Minibinder variants against quinol monooxygenase YgiN

The target is quinol monooxygenase YgiN from Pseudomonadota.

Target sequence: MDQEVKLVVLIDVQAGKAEQQIRLFNNLKPLVLEEEGCFEYELHRVTDNEDQLVLTERWSSEAAWKAHHETPHMKEASKLTPSFRAGPTKVLRLDLV

Starting binder sequence: MSRRELKRLLRRLLRKYKRLAKKAKDPEKKKQYIFEFQKAHAALREILLEEIEEKGGGGPGAKKVRKEVKEIDKAFDEVYDLFKDDIMQVSY

Co-folded model of the target and the binder:
């Protein structure tokens, strides 16, 4: 039985390239928020580290979260992100305590 | 390094990292190899898009390069689909 999915995604960008990640996010956010089951999709910068960003996500179900990664807009975005990311993202899946 | 040589190197890296990602048993190494594949793809894609712009976007020369972009994007999509679960869930 699927439950809500809450995620924190840690994004390290190449030195000085946070703006590229932010611009991509601004283009993606309206599309992602229209996806079925998307409750939250917010990008944050780390206050004292200009090259680290944190994406917070909440989805109605694991099925909704998996479908998100199959959308054309996420596939197209994934062709761009390696140009400004420093490595793979780290995904933390969270359970409320 | 000439543009032709760089494109040839990047295509070799695409093949190498796809193979390494398929063989890797360690999830963190697999994720890193997938990232290296995607990085090589992005670098090659940028070169091809610049080449299209230099050719004015039109004509038979640009058409050939646009076909190259479609080919490498298809390869990217195949890797993305093959390893989607590894990308989504490796960091638990």
């Amino acid at each position: 039985m699927d439950q809500e999915v809450k995620l924190v995604v840690l994004i390290d960008v190449q030195a000085g390239k946070a703006e590229q990640q932010i611009r991509l996010f601004n283009n993606l956010k309206p599309l992602v928020l229209e996806e079925e089951g998307c409750f939250e999709y917010e990008l944050h910068r780390v206050t004292d580290n200009e090259d680290q960003l944190v994406l917070t996500e909440r989805w109605s179900s694991e099925a909704a979260w998996k479908a998100h990664h199959e959308t054309p807009h996420m596939k197209e975005a994934s062709k761009l992100t390696p140009s400004f990311r420093a490595g793979p993202t780290k995904v933390l899946r969270l359970d409320l305590v | 390094m000439s543009r032709r040589e760089l494109k040839r190197l990047l295509r070799r890296l695409l093949r190498k990292y796809k193979r390494l990602a398929k063989k890797a048993k360690d999830p963190e190494k697999k994720k890193q190899y997938i990232f290296e594949f995607q990085k090589a793809h992005a670098a090659l894609r940028e070169i091809l898009l610049e080449e299209i712009e230099e050719k004015g976007g039109g004509g038979p020369g640009a058409k050939k390069v646009r076909k190259e972009v479609k080919e490498i994007d298809k390869a990217f999509d195949e890797v993305y689909d093959l390893f989607k679960d590894d990308i989504m869930q490796v960091s638990y």

All structures and effects here come from a structure prediction model, and none was measured.

The first variant is Q32E+K84L. In the starting design, the initial incumbent, binder Gln32 rests on target Pro88 and binder Lys84 forms a salt bridge with target Glu70. Predicted affinity is much lower. The model cannot place this binder reliably, so no contacts show which edit is responsible.

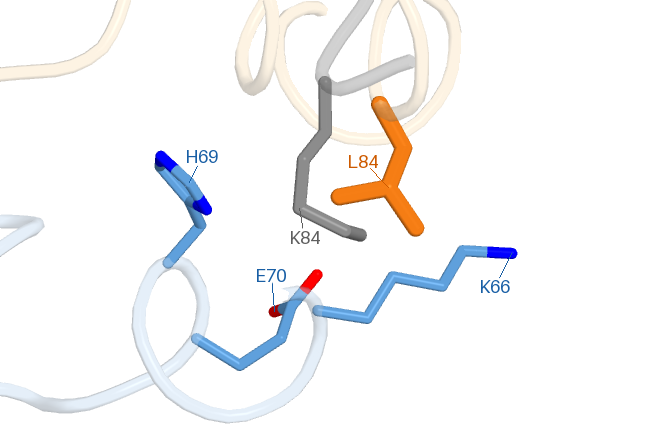
K84L beside target Lys66, His69 and Glu70, with the old side chain gray, the new one orange and target residues blue. The close-ups each come from a single predicted structure, whose polar contacts are dashed; the discussion ignores those that don't recur across predictions.

D73H+F76L changes two residues in the binder's third helix that both lie against target Lys79, with Phe76 also covering target Ser78. The predicted effect is strongly negative. Leu76 keeps only the lysine contact, His73 hardly reaches it, and binder His41 and Asp77 lose their hold on it. The pair probably disrupts the cluster surrounding target Lys79.

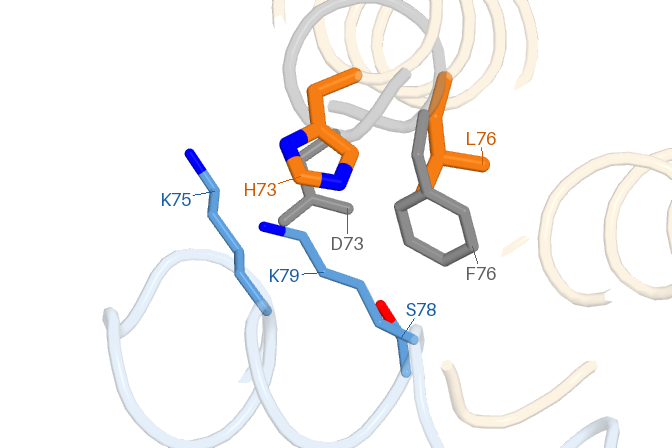
D73H+F76L with target Lys75, Ser78 and Lys79.

In D73Y+K84Q, the outgoing Asp73 touches target Lys79, and binder Lys84 pairs with target Glu70. This variant has far lower predicted affinity. Tyr73 keeps the lysine contact, and Gln84 replaces the salt bridge with a hydrogen bond. A bulky ring may suit position 73 poorly, but these modest contact changes do not explain so large a drop.

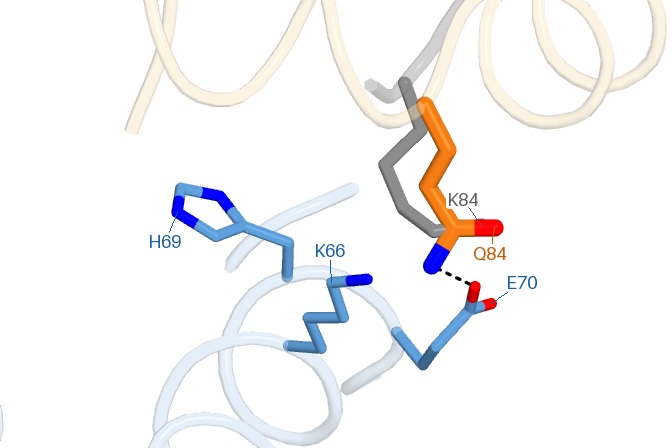
K84Q near target Lys66, His69 and Glu70.

F35W+K39E alters the second helix, where binder Phe35 lies across target Pro82 and the loop from Arg85 to Pro88, and binder Lys39 grazes Pro82. Predicted affinity falls sharply. Trp35 retains most of the ring's contacts and Glu39 stays marginal, but binder Gln32, Gln38 and Phe76 each lose packing, and binder Arg45 approaches the like-charged target Lys79. Either edit might have shifted the fit.

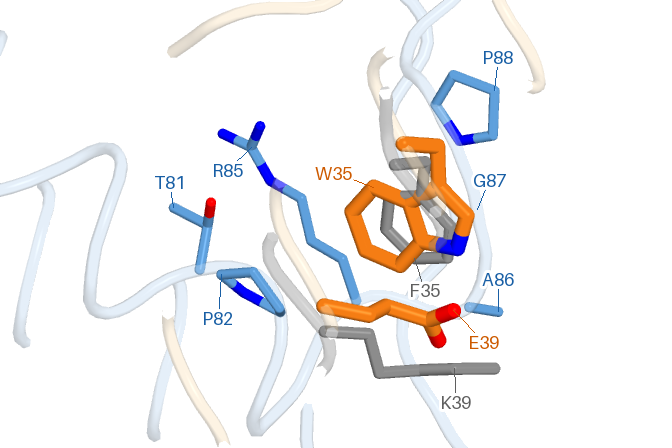
F35W+K39E with target Pro82, Arg85, Gly87 and Pro88.

Next comes K39I+M88Q. Binder Lys39 only skims target Pro82, whereas binder Met88 nestles against target Trp65, Lys66 and His69. The result is a large negative predicted effect. Ile39 remains peripheral, Gln88 reaches only target His69, and binder Tyr92 settles against target Ile11, Leu28 and Leu55. A polar amide may suit methionine's site poorly, though that edit is not isolated.

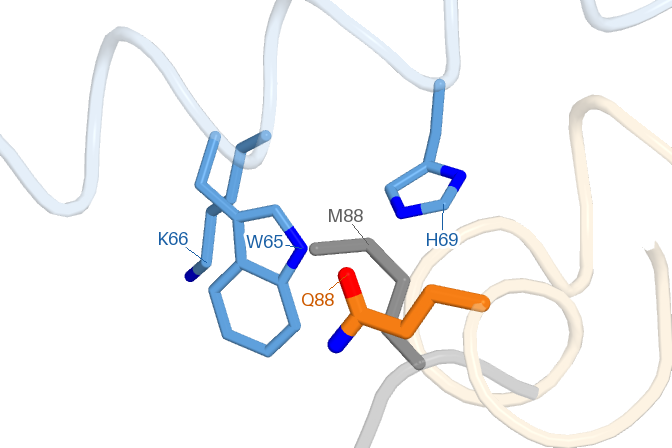
M88Q with target Trp65, Lys66 and His69.

F35L+R45K replaces binder Phe35, which spans target Pro82 and the adjoining loop, and binder Arg45, which has no consistent partner. Predicted affinity is far below the incumbent's. No dependable binding position emerges, perhaps because leucine lacks the broad, flat face that an aromatic ring offers to proline and glycine.

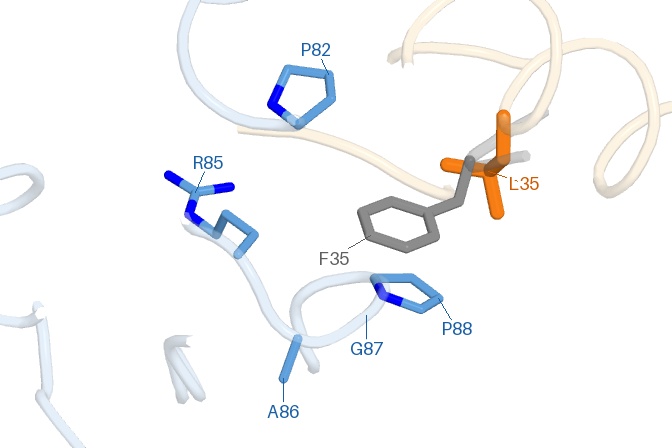
F35L beside target Pro82 and Arg85 through Pro88.

K31Q+R45K pairs the same edit of the unengaged Arg45 with one at binder Lys31, which brushes target Pro88. Predicted affinity is essentially unchanged, and the starting design stays. Gln31 now rests on that proline, and Lys45 just reaches target Lys79. Since R45K is tolerated here, F35L is the likelier cause of the previous drop.

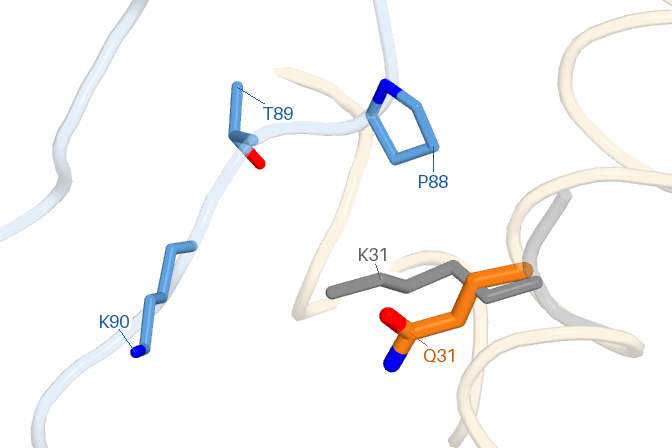
K31Q with target Pro88, Thr89 and Lys90.

Y80L+M88Y edits binder Tyr80, which hydrogen bonds to the backbone of target His69 and lies against target Lys75 and Ser78, and binder Met88, which sits on target Trp65, Lys66 and His69. The predicted effect is neutral, and neither edit is kept. Leu80 and Tyr88 make only glancing contacts, with target Ser78 and Val91 respectively, and binder Asp81 loses its salt bridge. The contacts do not explain why this costs so little.

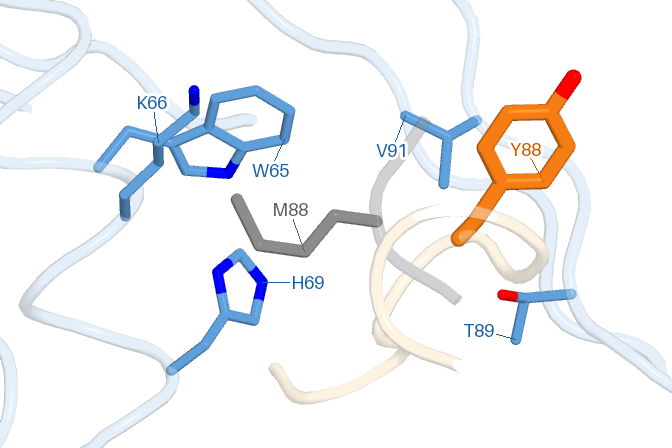
M88Y among target Trp65, Lys66, His69, Thr89 and Val91.

With F35A+M88I, the residues replaced are Phe35, on the target's Pro82 and nearby loop, and Met88, on the target's Trp65 patch. Predicted affinity drops steeply. The binder's placement becomes uncertain. Removing the ring is a plausible cause, as with F35L, although isoleucine's branched side chain may also fit badly.

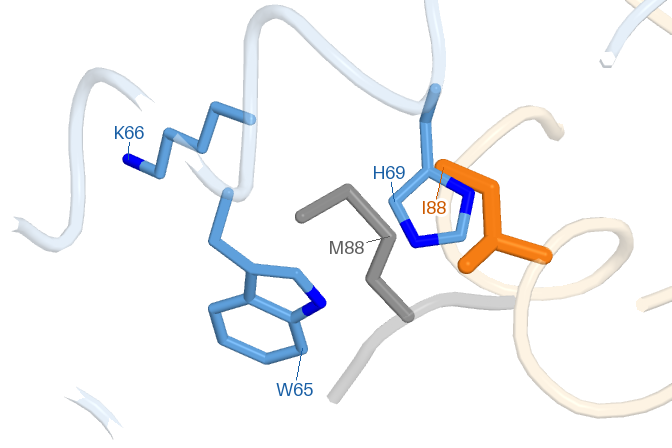
M88I, with the variant laid onto the earlier design's pose, beside target Trp65, Lys66 and His69.

A42M+D73N involves binder Ala42, at the fringe of target Lys79, Pro82 and Ser83, and binder Asp73, against that same lysine. Predicted affinity holds about level, leaving the incumbent in place. Met42 engages target Pro82 and Ser83, while Asn73 scarcely meets the lysine and binder Gln32 and Gln38 lose their proline packing. Gains and losses may cancel.

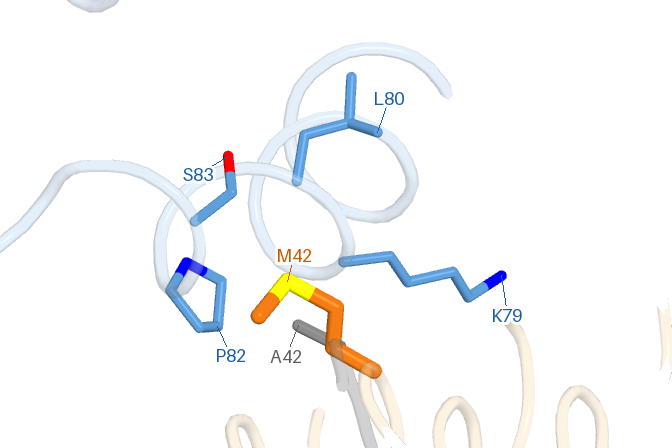
A42M with target Lys79, Leu80, Pro82 and Ser83.

D81Q+Y92M changes binder Asp81, salt-bridged to target Lys75, and the binder's terminal Tyr92, which has no stable contact. The predicted effect is large and negative. The model settles on no trustworthy complex. Loss of the charge pair could be responsible, but a contribution from the tail cannot be excluded.

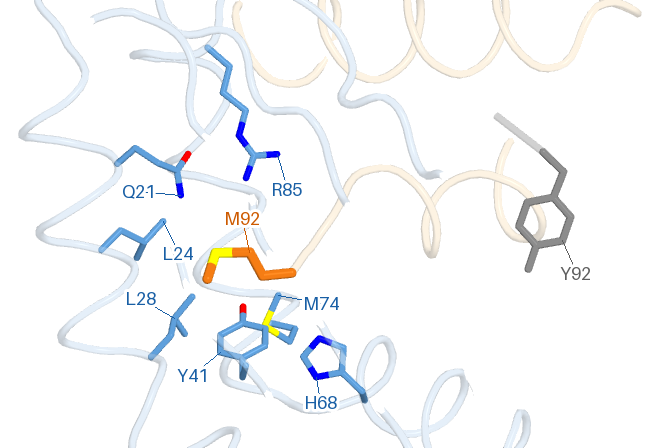
Y92M, with the variant laid onto the earlier design's pose, near target Leu28, Tyr41, Met74 and Arg85.

Q38M+K84L replaces binder Gln38, which leans on target Pro82, and binder Lys84, the partner of target Glu70. Predicted affinity is higher, and this variant becomes the incumbent. Leu84 fits against target Lys66, His69 and Glu70, and binder Asp85 gains a salt bridge to Lys66. Met38 only grazes the proline, which binder Ala42 now contacts, while binder Phe35 loses part of its footprint. Leucine may supply nonpolar packing and remove a positive charge near target Lys66. Yet K84L also appeared in the first variant, so its partner edit evidently matters.

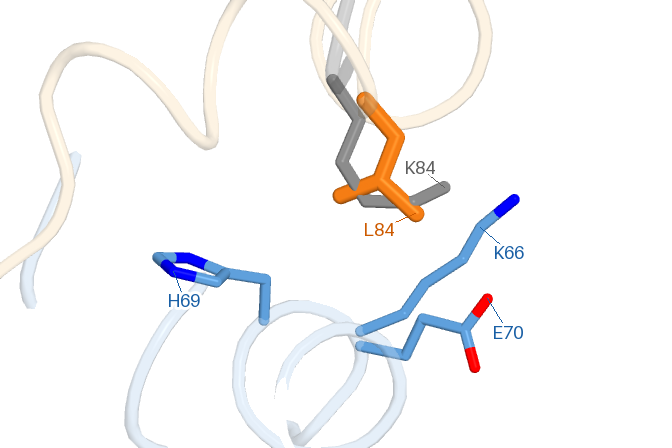
K84L with target Lys66, His69 and Glu70.

F35W+V90I starts from this incumbent, where Phe35 covers target Gly87 and Pro88, and binder Val90 touches that proline and hydrogen bonds through its backbone to target Thr89. The predicted effect is positive, and both edits carry forward. Trp35 extends to target Pro82 and Arg85, Ile90 adds a bond between its backbone and that of Thr89, and binder Met38 reaches target Ser78. The larger ring and better-anchored tail may both help. The earlier result with F35W could reflect K39E or the different background.

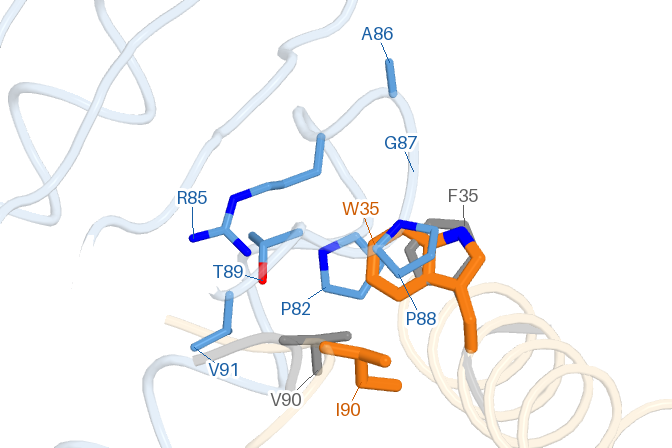
F35W+V90I with target Pro82, Arg85, Gly87, Pro88 and Thr89.

S91G+Y92H edits the binder's tail, where the Ser91 backbone bonds to target Thr89 and binder Tyr92 lies on target Met74 and Thr81. There is no appreciable change in predicted affinity, so the incumbent stands. Gly91 loses its bond, while His92 hydrogen bonds to target His69, Ser78 and Arg85, which plausibly compensates.

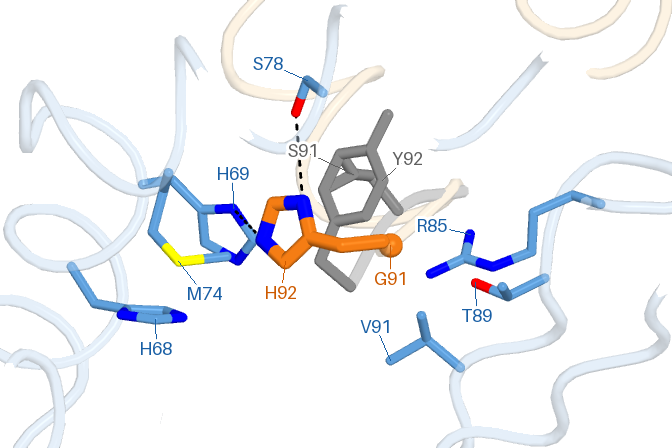
S91G+Y92H among target His69, Met74, Ser78, Arg85 and Thr89.

D73F+D81V exchanges two binder acids, Asp73 against target Lys79 and Asp81 paired with target Lys75. Predicted affinity comes out lower. Phe73 keeps its contact, but Val81 finds no lasting partner, and binder Asp77 takes up the bridge to Lys75. Less negative charge opposite these lysines is a likely cost.

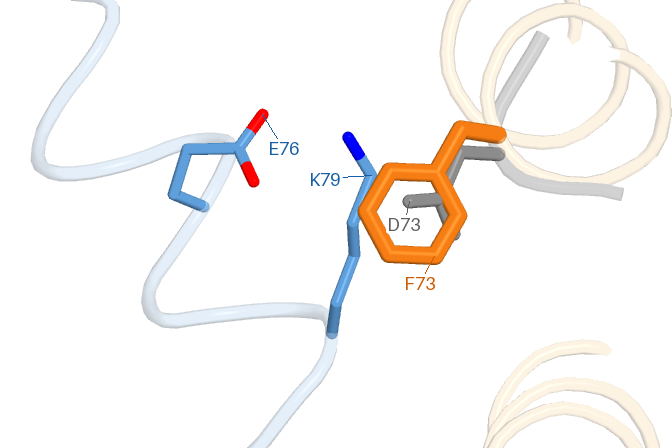
D73F beside target Glu76 and Lys79.

In Q32L+L84P, the outgoing Gln32 skims target Pro88, and Leu84 sits against target Lys66, His69 and Glu70. A strongly negative predicted effect follows. Neither new residue holds a contact, and binder Ile90 loses its bond to the backbone of target Thr89. Proline, which cannot donate a helical hydrogen bond, probably distorts the third helix.

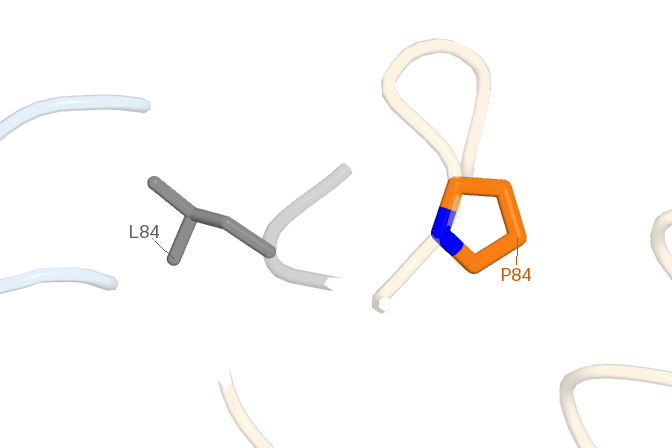
L84P, with the old binder laid onto the new pose and no target residue near enough to draw.

L84V+I90M changes the same Leu84, on target Lys66, His69 and Glu70, along with binder Ile90, on target Pro88 and Thr89. Predicted affinity is about the same, and the edits are not adopted. Val84 touches only target His69, while Met90 preserves the proline contact and backbone bonds. Those bonds do not involve its side chain, which may explain the tolerance at position 90.

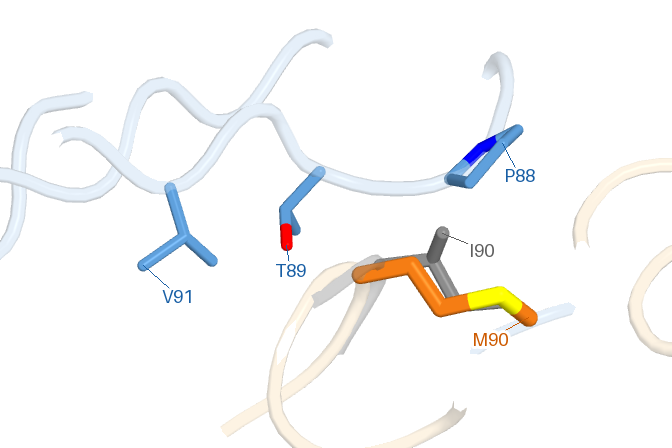
I90M with target Pro88, Thr89 and Val91.

The best design overall is F35W+Q38M+K84L+V90I, with a confidently modelled interface and much higher predicted affinity than the start.

Final binder sequence: MSRRELKRLLRRLLRKYKRLAKKAKDPEKKKQYIWEFMKAHAALREILLEEIEEKGGGGPGAKKVRKEVKEIDKAFDEVYDLFLDDIMQISY

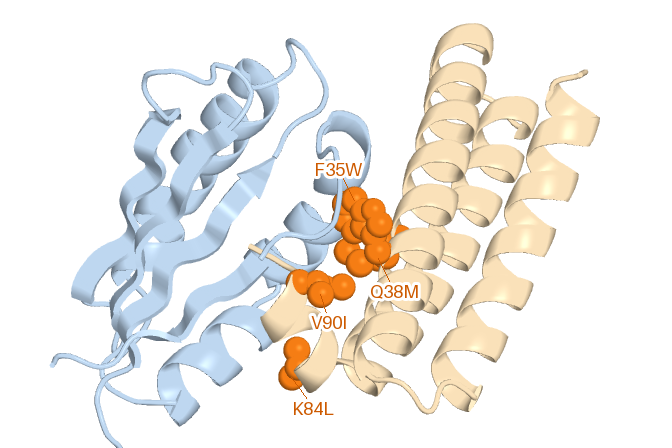
The whole final complex, with the target pale blue, the binder pale orange and side chains that differ from the start as orange spheres.

On the binder's second helix, the predictions favor an aromatic residue at 35, tryptophan in the best design, across target Pro82 and the Arg85 to Pro88 loop, with methionine at 38 nearby. On the third helix, they favor Phe76 against target Ser78 and Lys79, acids at 77, 81 and 85 facing target Lys79, Lys75 and Lys66 respectively, and nonpolar side chains at 84 and 88 around target His69. Binder position 90 accepts isoleucine or methionine while its backbone pairs with target Thr89. Binder Tyr80 is well connected but appears replaceable in at least one pairing.

The predictions disfavor small or aliphatic residues at binder position 35, rings at 73, loss of the acid at 81 and proline at 84. Every edit was made with a partner, so these preferences remain inferences about individual positions.